Side-chain swaps in a minibinder against Pseudomonas immunity protein 26

Target, immunity protein 26 (possibly a single domain of it): MKTNKTIVGDIILIPLEQGFRPAKVLYVSLRYEDTILLGLYKNLVADLHSSCDLEDTFELLIYTSRAPIRKNRWHYIGHEALRTTQQSLDFRVVAGERWQGDTHLGPASEEDKTRLPEMLVMGVRLVEEKAALIS

Starting binder, 93 residues: MSKEELKKKYLETFDEIEEKLKEKMSKKFDKLIEKKLKKLRKELKKAIKEGKPLKTSNPKEYKESALKNIGLLDDNEDDIMLFFSNLMFALFP

Predicted starting complex, target first:
């Protein structure tokens, strides 16, 4: 049950050797071609039809392409609007500048560079490796 | 910093990015990388000539970010396309 368009709140399953890593789409860029932010959950699910008990928090936040979702390599299984605590996880530093979502906020201070994650955009294989390594 | 000096620093940065990207990726992608860098250089020159603001005026930080991201790519065309999309949008309004 796949849509043509990935939206914020989509829940996907990333296939691993043993089960699936659930993830929530937290940000979809209108500026960066195909770029999304995924929040990866701690609990694995056994198959595509398993119910999963979604937590408020994520073990890892990863910027990557939505292309694997569109190509059904990562499997859409449902949708859940962002919970309040999940709505601001897209603050980051890009090349010395502060951003939230698609909004450029200006130069990053040295404190900002310490506090905020740097936007590092990972290819599909690295994302799957990181997803497998979550304990 | 003058427009010409800023332009030179970004063009040198793009040369370094091209070199590192070609080292990371299979040689079959050399022409694709060259084509994308040629477009990036053209867009930079146009933006500076037209007086359009850049999202960052710091070529060193732009380079450092780009080089870190090169290290995260898989050896395929989709990742190269994604990388260049992010380079374009991080620099241009």
């Amino acid at each position: 049950m796949k849509t043509n368009k990935t939206i914020v709140g989509d829940i996907i399953l990333i296939p691993l050797e043993q089960g699936f890593r659930p993830a929530k789409v937290l940000y979809v860029s209108l500026r960066y071609e195909d770029t999304i932010l995924l929040g990866l959950y701690k609990n694995l699910v056994a198959d595509l039809h398993s119910s999963c008990d979604l937590e408020d928090t994520f073990e890892l936040l990863i910027y990557t392409s939505r292309a694997p979702i569109r190509k059904n390599r990562w499997h859409y299984i449902g949708h859940e609007a962002l919970r309040t605590t999940q709505q601001s996880l897209d603050f980051r530093v890009v090349a010395g500048e502060r951003w939230q979502g698609d909004t450029h906020l200006g130069p990053a201070s040295e404190e900002d560079k310490t506090r905020l994650p740097e936007m590092l955009v990972m290819g599909v294989r690295l994302v799957e490796e990181k997803a497998a390594l979550i304990s | 910093m003058s427009k010409e000096e800023l332009k030179k620093k970004y063009l040198e940065t793009f040369d370094e990015i091209e070199e590192k990207l070609k080292e990371k990726m299979s040689k079959k992608f050399d022409k694709l990388i060259e084509k994308k860098l040629k477009k990036l250089r053209k867009e930079l020159k146009k933006a500076i000539k037209e007086g359009k603001p850049l999202k960052t005026s710091n070529p060193k930080e732009y380079k450092e970010s780009a080089l870190k991201n090169i290290g995260l790519l898989d050896d395929n065309e989709d990742d190269i396309m994604l990388f260049f999309s992010n380079l374009m949008f991080a620099l241009f309004p």

In the starting model, binder helix 3 lay along the target's Ala95, Gly96 and Leu120, reaching Met122 and Leu126 and forming salt bridges to Lys113 and Glu118. Helix 4 faced the target's Arg31 to Thr35, Ser65 and Lys71, while binder loops met Glu97, Trp99, His104 and Arg125. All structures and binding outcomes were computed, not measured. Each mutant was built on the best design so far, called the baseline, and compared with it.

Mutant 1. D78A+D79K+F92W was predicted to hurt binding badly. The model could not place the binder reliably. In the baseline, binder Asp78 had paired with target Lys71, Asp79 had grazed Gly123 and Val124, and the Phe92 backbone had hydrogen-bonded to Arg31. Trading away acidic residues near a target lysine may have been costly, but no swap was tested alone.

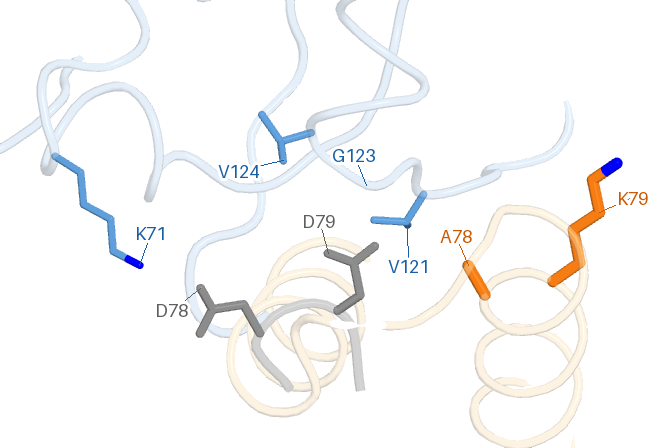
D78A and D79K laid onto the baseline pose near target Lys71, Gly123 and Val124, with old side chains gray, new ones orange and target residues blue. Dashes in these pictures mark polar contacts in a single prediction; the text goes by what most predictions agree on, which may be fewer bonds.

Mutant 2. L72Y+P93S made the binder stick more tightly in the prediction. Binder Tyr72 kept the leucine's contacts with target Leu120, Met122 and Leu126 and its backbone hydrogen bond to Gly123. An aromatic ring plausibly suited this greasy patch. Binder Ser93 made a backbone hydrogen bond to target Arg31, which proline had only brushed. Either could have helped, and both entered the baseline.

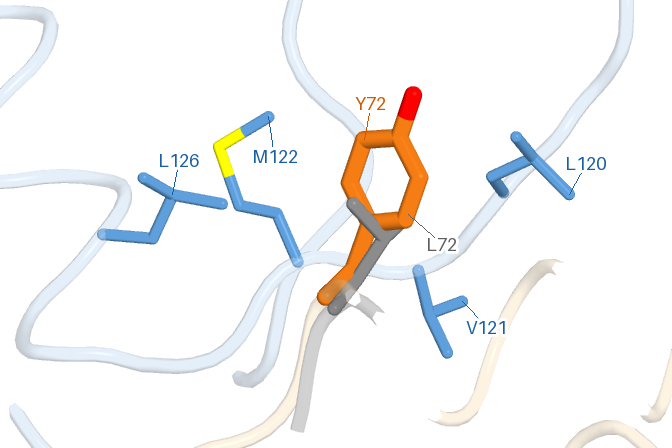
L72Y beside target Leu120, Val121, Met122 and Leu126.

Mutant 3. E61W+L73V+S85V+S93F likely disfavored complex formation strongly. No dependable arrangement emerged. Binder Glu61 had paired with target Lys113 and Ser93 had bonded to Arg31, whereas Leu73 and Ser85 had been marginal. Large aromatics may have fitted these polar surroundings poorly, though there were no new contacts to check.

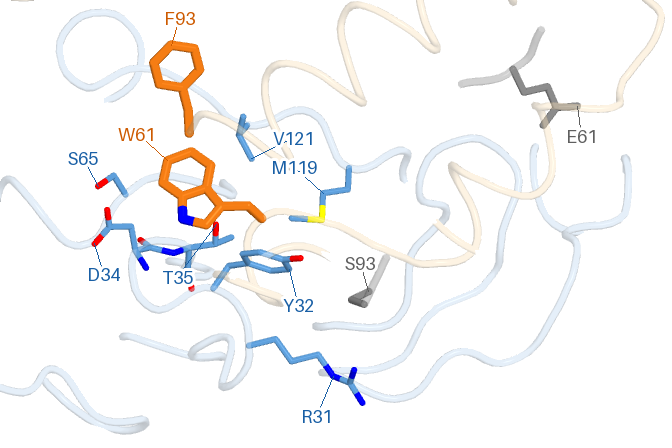
E61W and S93F laid onto the baseline pose, with target Arg31, Tyr32, Met119 and Val121 among the residues drawn.

Mutant 4. For E61K+Y72Q+D78S, predicted affinity was far lower than the baseline's. Binder Lys61 faced target Lys113 with a like charge, and Ser78 gave up the salt bridge to Lys71. Polar Gln72 still touched target Leu120 and Leu126 but lost Met122 and the Gly123 backbone bond. Binder Ser57 also let go of target Glu97. The damage could not be assigned to one swap.

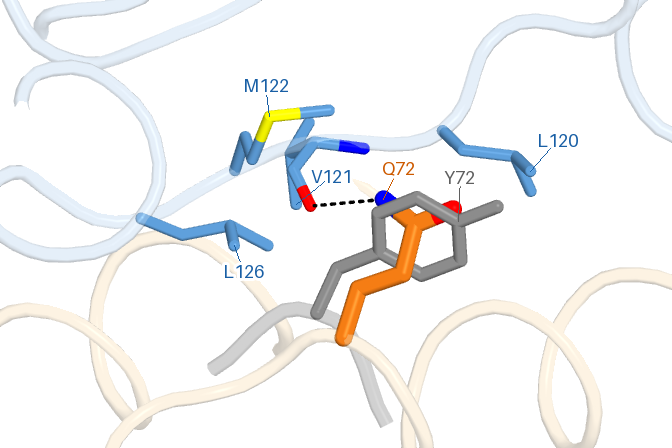
Y72Q against target Leu120, Val121, Met122 and Leu126.

Mutant 5. K68T+N69Q+L82I+F92M yielded a binder expected to grip less firmly. Binder Thr68 stayed against target Leu120 but could not replace the lysine's salt bridge to Glu118. Ile82 left target Thr64, Ser65 and Val121 for Asp34, and Ser93 lost its bond to Arg31. Binder Gln69 preserved the asparagine's contacts, and position 92 stayed clear of the target. The lost polar links were plausible causes.

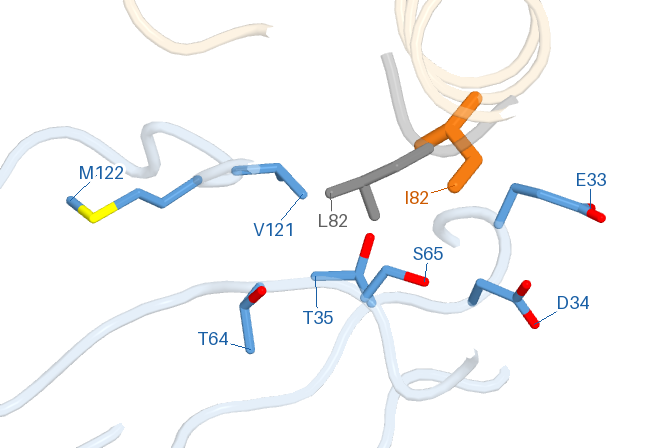
L82I among target Asp34, Thr64, Ser65 and Val121.

Mutant 6. D74N+N86Y did not appreciably change predicted binding, so the baseline stood. Binder Asn74 stayed against target Arg125 and added hydrogen bonds to the backbone there and at Leu126. Tyr86 exchanged a hydrogen bond to target Thr35 for contact with Val94 and Met119, while Asn69 lost its packing against Val121. Gains and losses may have cancelled.

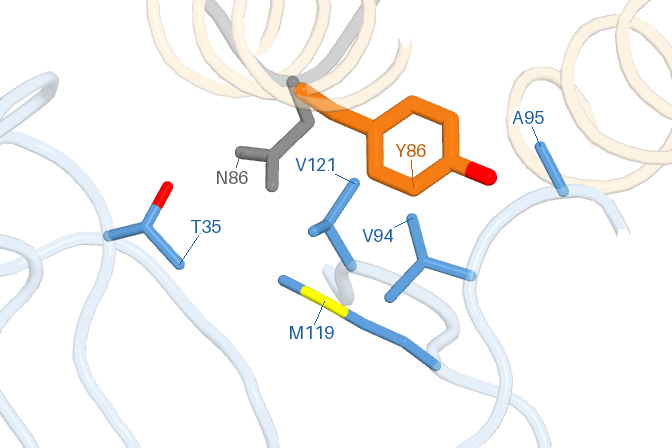
N86Y near target Thr35, Val94, Met119 and Val121.

Mutant 7. S65H+N69Q+F89V made for tighter modelled binding. Binder Ser65 had touched only target Ala95, but the longer histidine also reached Val94 and hydrogen-bonded to Glu118. Gln69 retained the contacts with target Leu120 and Val121, and Val89 kept Arg31 and Tyr32 while releasing Trp99. Binder Asp74 also engaged target Gly123 and Val124. Histidine's added reach was an attractive but untested explanation. All three swaps were carried forward.

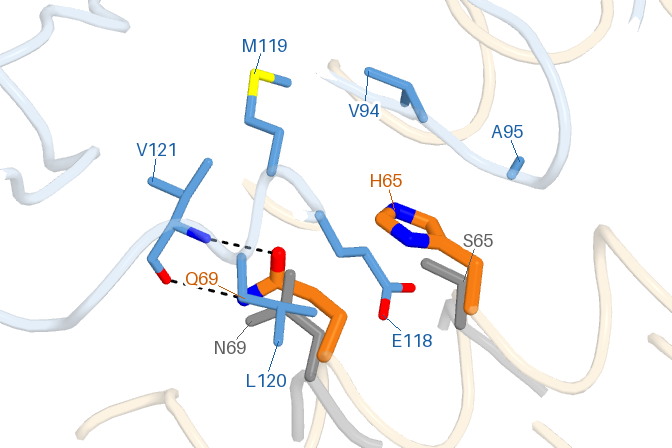
S65H and N69Q alongside target Val94, Ala95, Glu118, Leu120 and Val121.

Mutant 8. T56F+Q69L+L73Y+D74Q likely worked heavily against the complex. Its docked position was too uncertain to interpret. In the baseline, binder Gln69 and Asp74 had hydrogen-bonded to the target backbone at Val121, Val124 and Arg125, Thr56 had rested on Glu97, and Leu73 had skimmed Val121. Disturbed backbone recognition and added loop bulk were both possible causes.

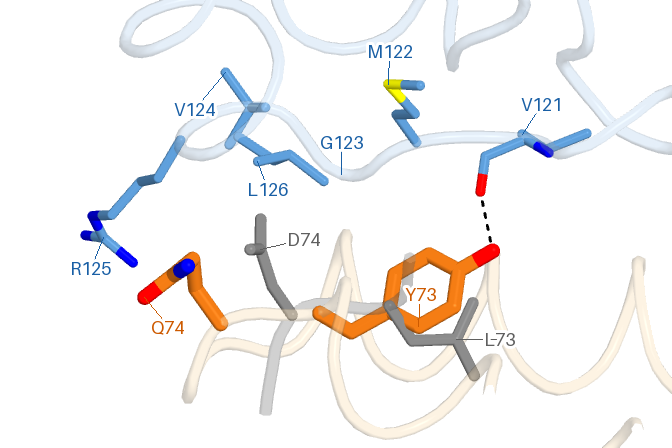
D74Q and L73Y beside the target stretch from Val121 to Leu126.

Mutant 9. With E61K+Q69Y+L82I, predicted affinity was similar, and the baseline was retained. Binder Lys61 replaced the salt bridge to target Lys113 with a like-charge approach. Tyr69 lost the hydrogen bond to target Val121 but still lay against it and Leu120, and Ile82 moved from Glu33 to Asp34. Neither lost bond appeared essential, which made E61K alone a weak explanation for mutant 4.

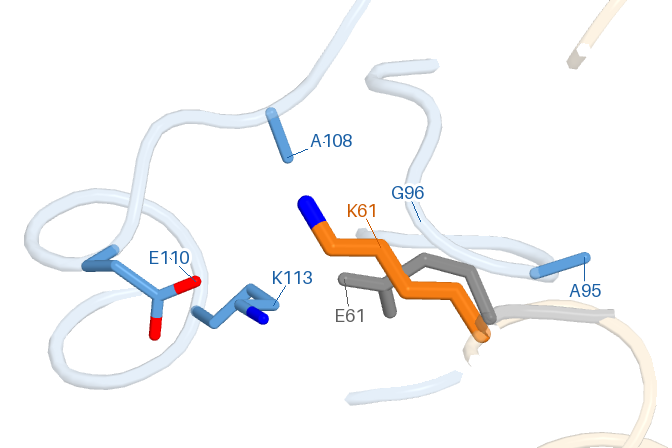
E61K near target Gly96, Glu110 and Lys113.

Mutant 10. E61K+Y72F+L82R+N86P gave a far looser predicted grip. The binder shifted, leaving its Lys61 and Phe72 without lasting contacts and Arg82 just skimming target Val121. Pro86 kept target Tyr32 but lost the Thr35 hydrogen bond. A proline inside helix 4 may have distorted it, so the result did not show that Tyr72 needed its hydroxyl.

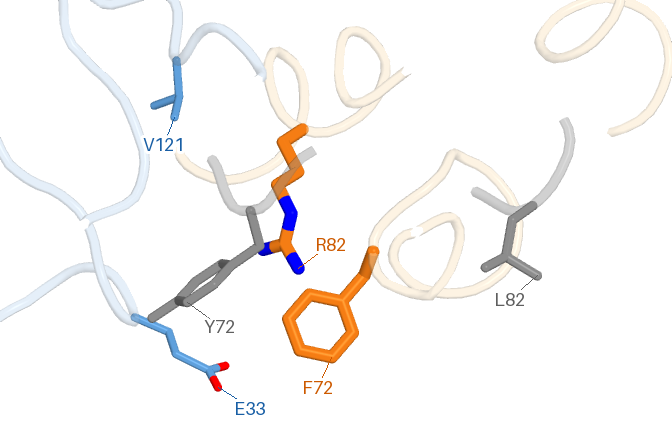
Y72F and L82R with target Glu33 and Val121, the baseline binder laid onto the new pose.

Mutant 11. K68N+Y72V+L82I+A90L left computed binding about the same and was not kept. Binder Asn68 held target Glu118 through a hydrogen bond instead of a salt bridge. Val72 preserved the tyrosine's contacts, suggesting that this patch accepted nonpolar side chains of different sizes. Binder Leu90 settled against target Tyr32, Val94 and Ala95, and Ile82 moved to Asp34, but the contacts from Lys55 to Trp99 and Thr56 to Glu97 disappeared.

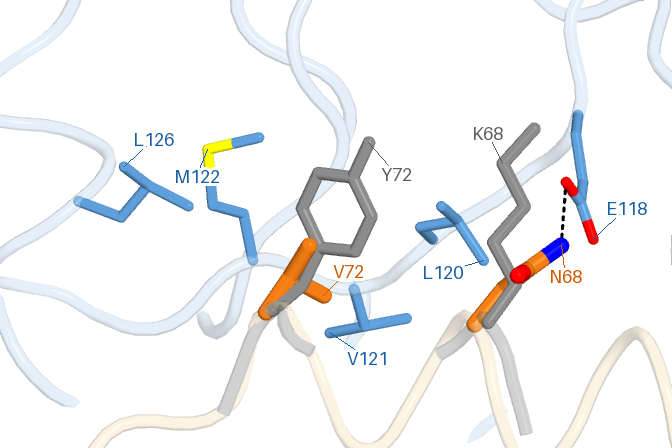
Y72V and K68N facing target Glu118, Leu120, Met122 and Leu126.

Mutant 12. Q69N+D74N+S85K made the binder stick less tightly in the model. The shorter binder Asn69 kept its hydrogen bond to target Val121 but no longer nestled against it, while Asn74 reproduced the aspartate's contacts. Lys85 traded a hydrogen bond to target Glu33 for Tyr32 contact and a salt bridge to Asp34, and Leu82 also lost Glu33. The new charge pair evidently did not compensate for the other changes.

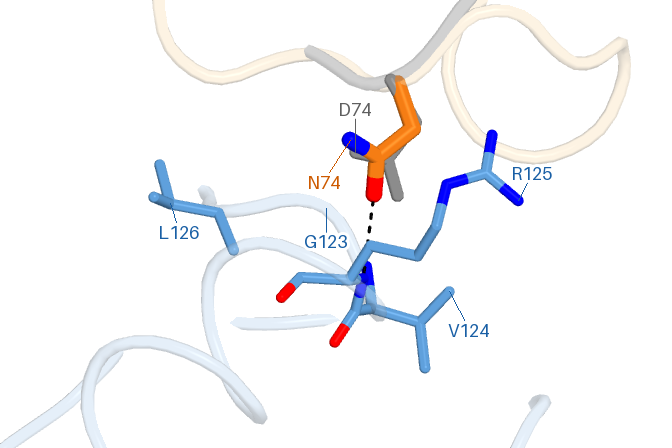
D74N beside target Gly123, Val124, Arg125 and Leu126.

Mutant 13. K55R+T56V+M81K+L82R likely favored complex formation. Binder Arg82 kept the leucine's contact with target Glu33 and added a hydrogen bond to target Ser65. Lys81 came just within reach of Glu33, which binder Ser85 and Asn86 also engaged more closely. Arg55 stayed on target Trp99 and His104, while Val56 loosened from Glu97. Positive charge near the acidic Glu33 and Asp34 may have helped, although L82R had also appeared in the shifted mutant 10. All four swaps joined the baseline.

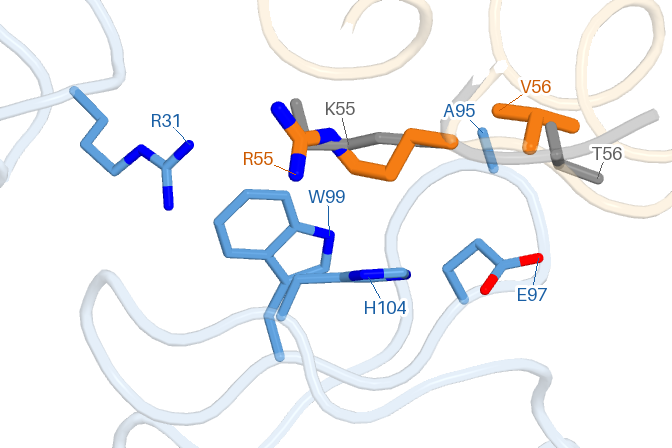
K55R and T56V near target Arg31, Glu97, Trp99 and His104.

Mutant 14. For V56F+R82E, computed affinity was much lower. Binder Phe56 gained contact with target Ala95 and Glu97. Glu82 still hydrogen-bonded to target Ser65, but left Glu33 and put a negative charge beside Asp34. Repulsion was a reasonable inference, though phenylalanine at 56 had also featured in mutant 8 and could not be cleared.

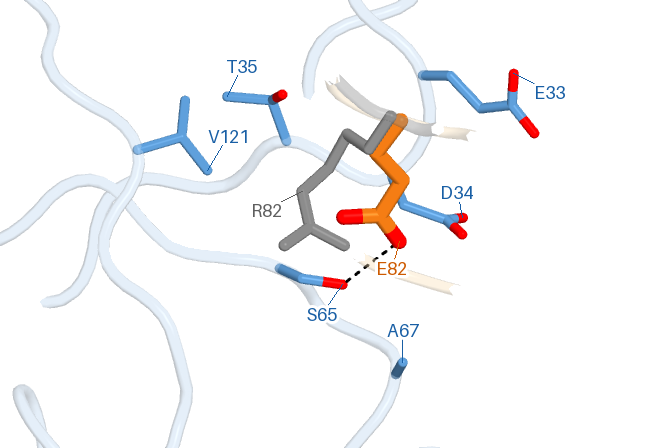
R82E among target Glu33, Asp34, Thr35 and Ser65.

Mutant 15. V56A+K68R+N86S+V89P yielded a weaker expected grip. Binder Ala56 fell out of contact, and Arg68 kept the salt bridge to target Glu118 but left Leu120. Ser86 lost the hydrogen bonds to target Glu33 and Thr35, and Pro89 lost Arg31. Thinner contact along helix 4, perhaps with strain from proline, could have explained the decline.

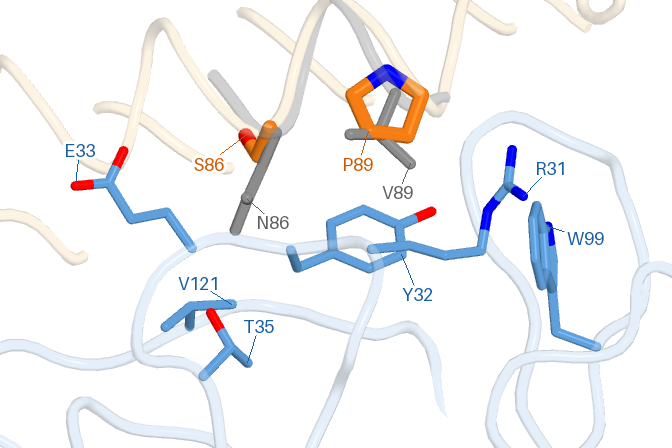
N86S and V89P near target Arg31, Tyr32, Glu33 and Thr35.

Mutant 16. Q69L+D79S was predicted to hurt binding severely. Binder Leu69 touched only target Leu120, losing both packing and hydrogen bonding at Val121. Ser79 gave up a faint contact with target Gly123, and Asp74 no longer rested against Arg125. Since Tyr69 had been tolerated without the hydrogen bond, losing Val121 altogether may have mattered more. Removing the charge at 79 was another candidate.

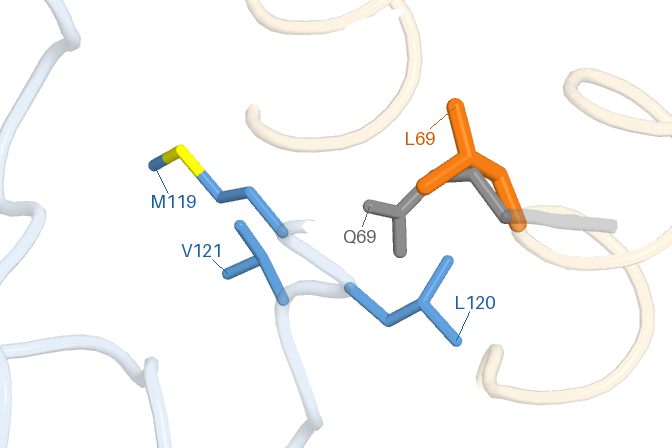
Q69L beside target Met119, Leu120 and Val121.

Mutant 17. V56T+E61A+D78H+D79E left the binder sticking about as before in the model, and was not kept. Binder Thr56 hydrogen-bonded to target Glu97, Ala61 dropped the Lys113 salt bridge, and Glu79 remained marginal. His78 exchanged target Lys71 for a hydrogen bond to Asp34. Binder Arg82 traded its bond to target Ser65 for a salt bridge to Asp34, while Asp74 lost Arg125. New polar links may have offset the lost ones.

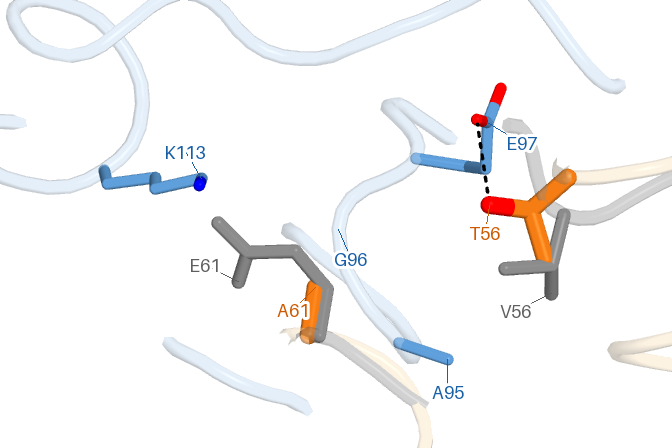
E61A and V56T near target Ala95, Gly96, Glu97 and Lys113.

The best design was mutant 13, which carried K55R+T56V+S65H+N69Q+L72Y+M81K+L82R+F89V+P93S. It had a confidently modelled interface and was predicted to bind far better than the starting binder.

Final binder: MSKEELKKKYLETFDEIEEKLKEKMSKKFDKLIEKKLKKLRKELKKAIKEGKPLRVSNPKEYKEHALKQIGYLDDNEDDIKRFFSNLMVALFS

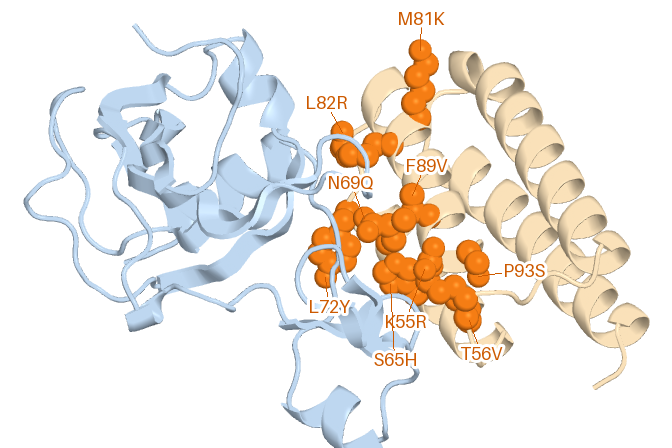
The whole final complex, with the target pale blue, the binder pale orange and side chains that differ from the start as orange spheres.

Because swaps always came in groups, the preferences at individual positions remained inferences. On helix 3, the predictions favored a nonpolar or aromatic residue at binder position 72 to cover target Leu120, Met122 and Leu126. At 69 they favored a side chain that lay against both Leu120 and Val121, as glutamine did while also bonding to the backbone. Target Glu118 was well served by binder His65 and by Lys68, with asparagine tolerated at 68. In the loops, aspartate at 74 met the target backbone around Arg125, and arginine at 55 rested on Trp99 and His104.

On helix 4, the predictions favored Arg82, Ser85 and Asn86 as polar partners around the target's Glu33 to Thr35, with valine sufficient at 89 against Arg31 and Tyr32. Position 78 did best with a polar partner, either aspartate with target Lys71 or histidine with Asp34, whereas the salt bridge from 61 appeared dispensable. The models argued against negative charge at 82, proline within helix 4, phenylalanine at 56, leucine at 69, glutamine at 72, and replacing the acid at 79 with lysine or serine.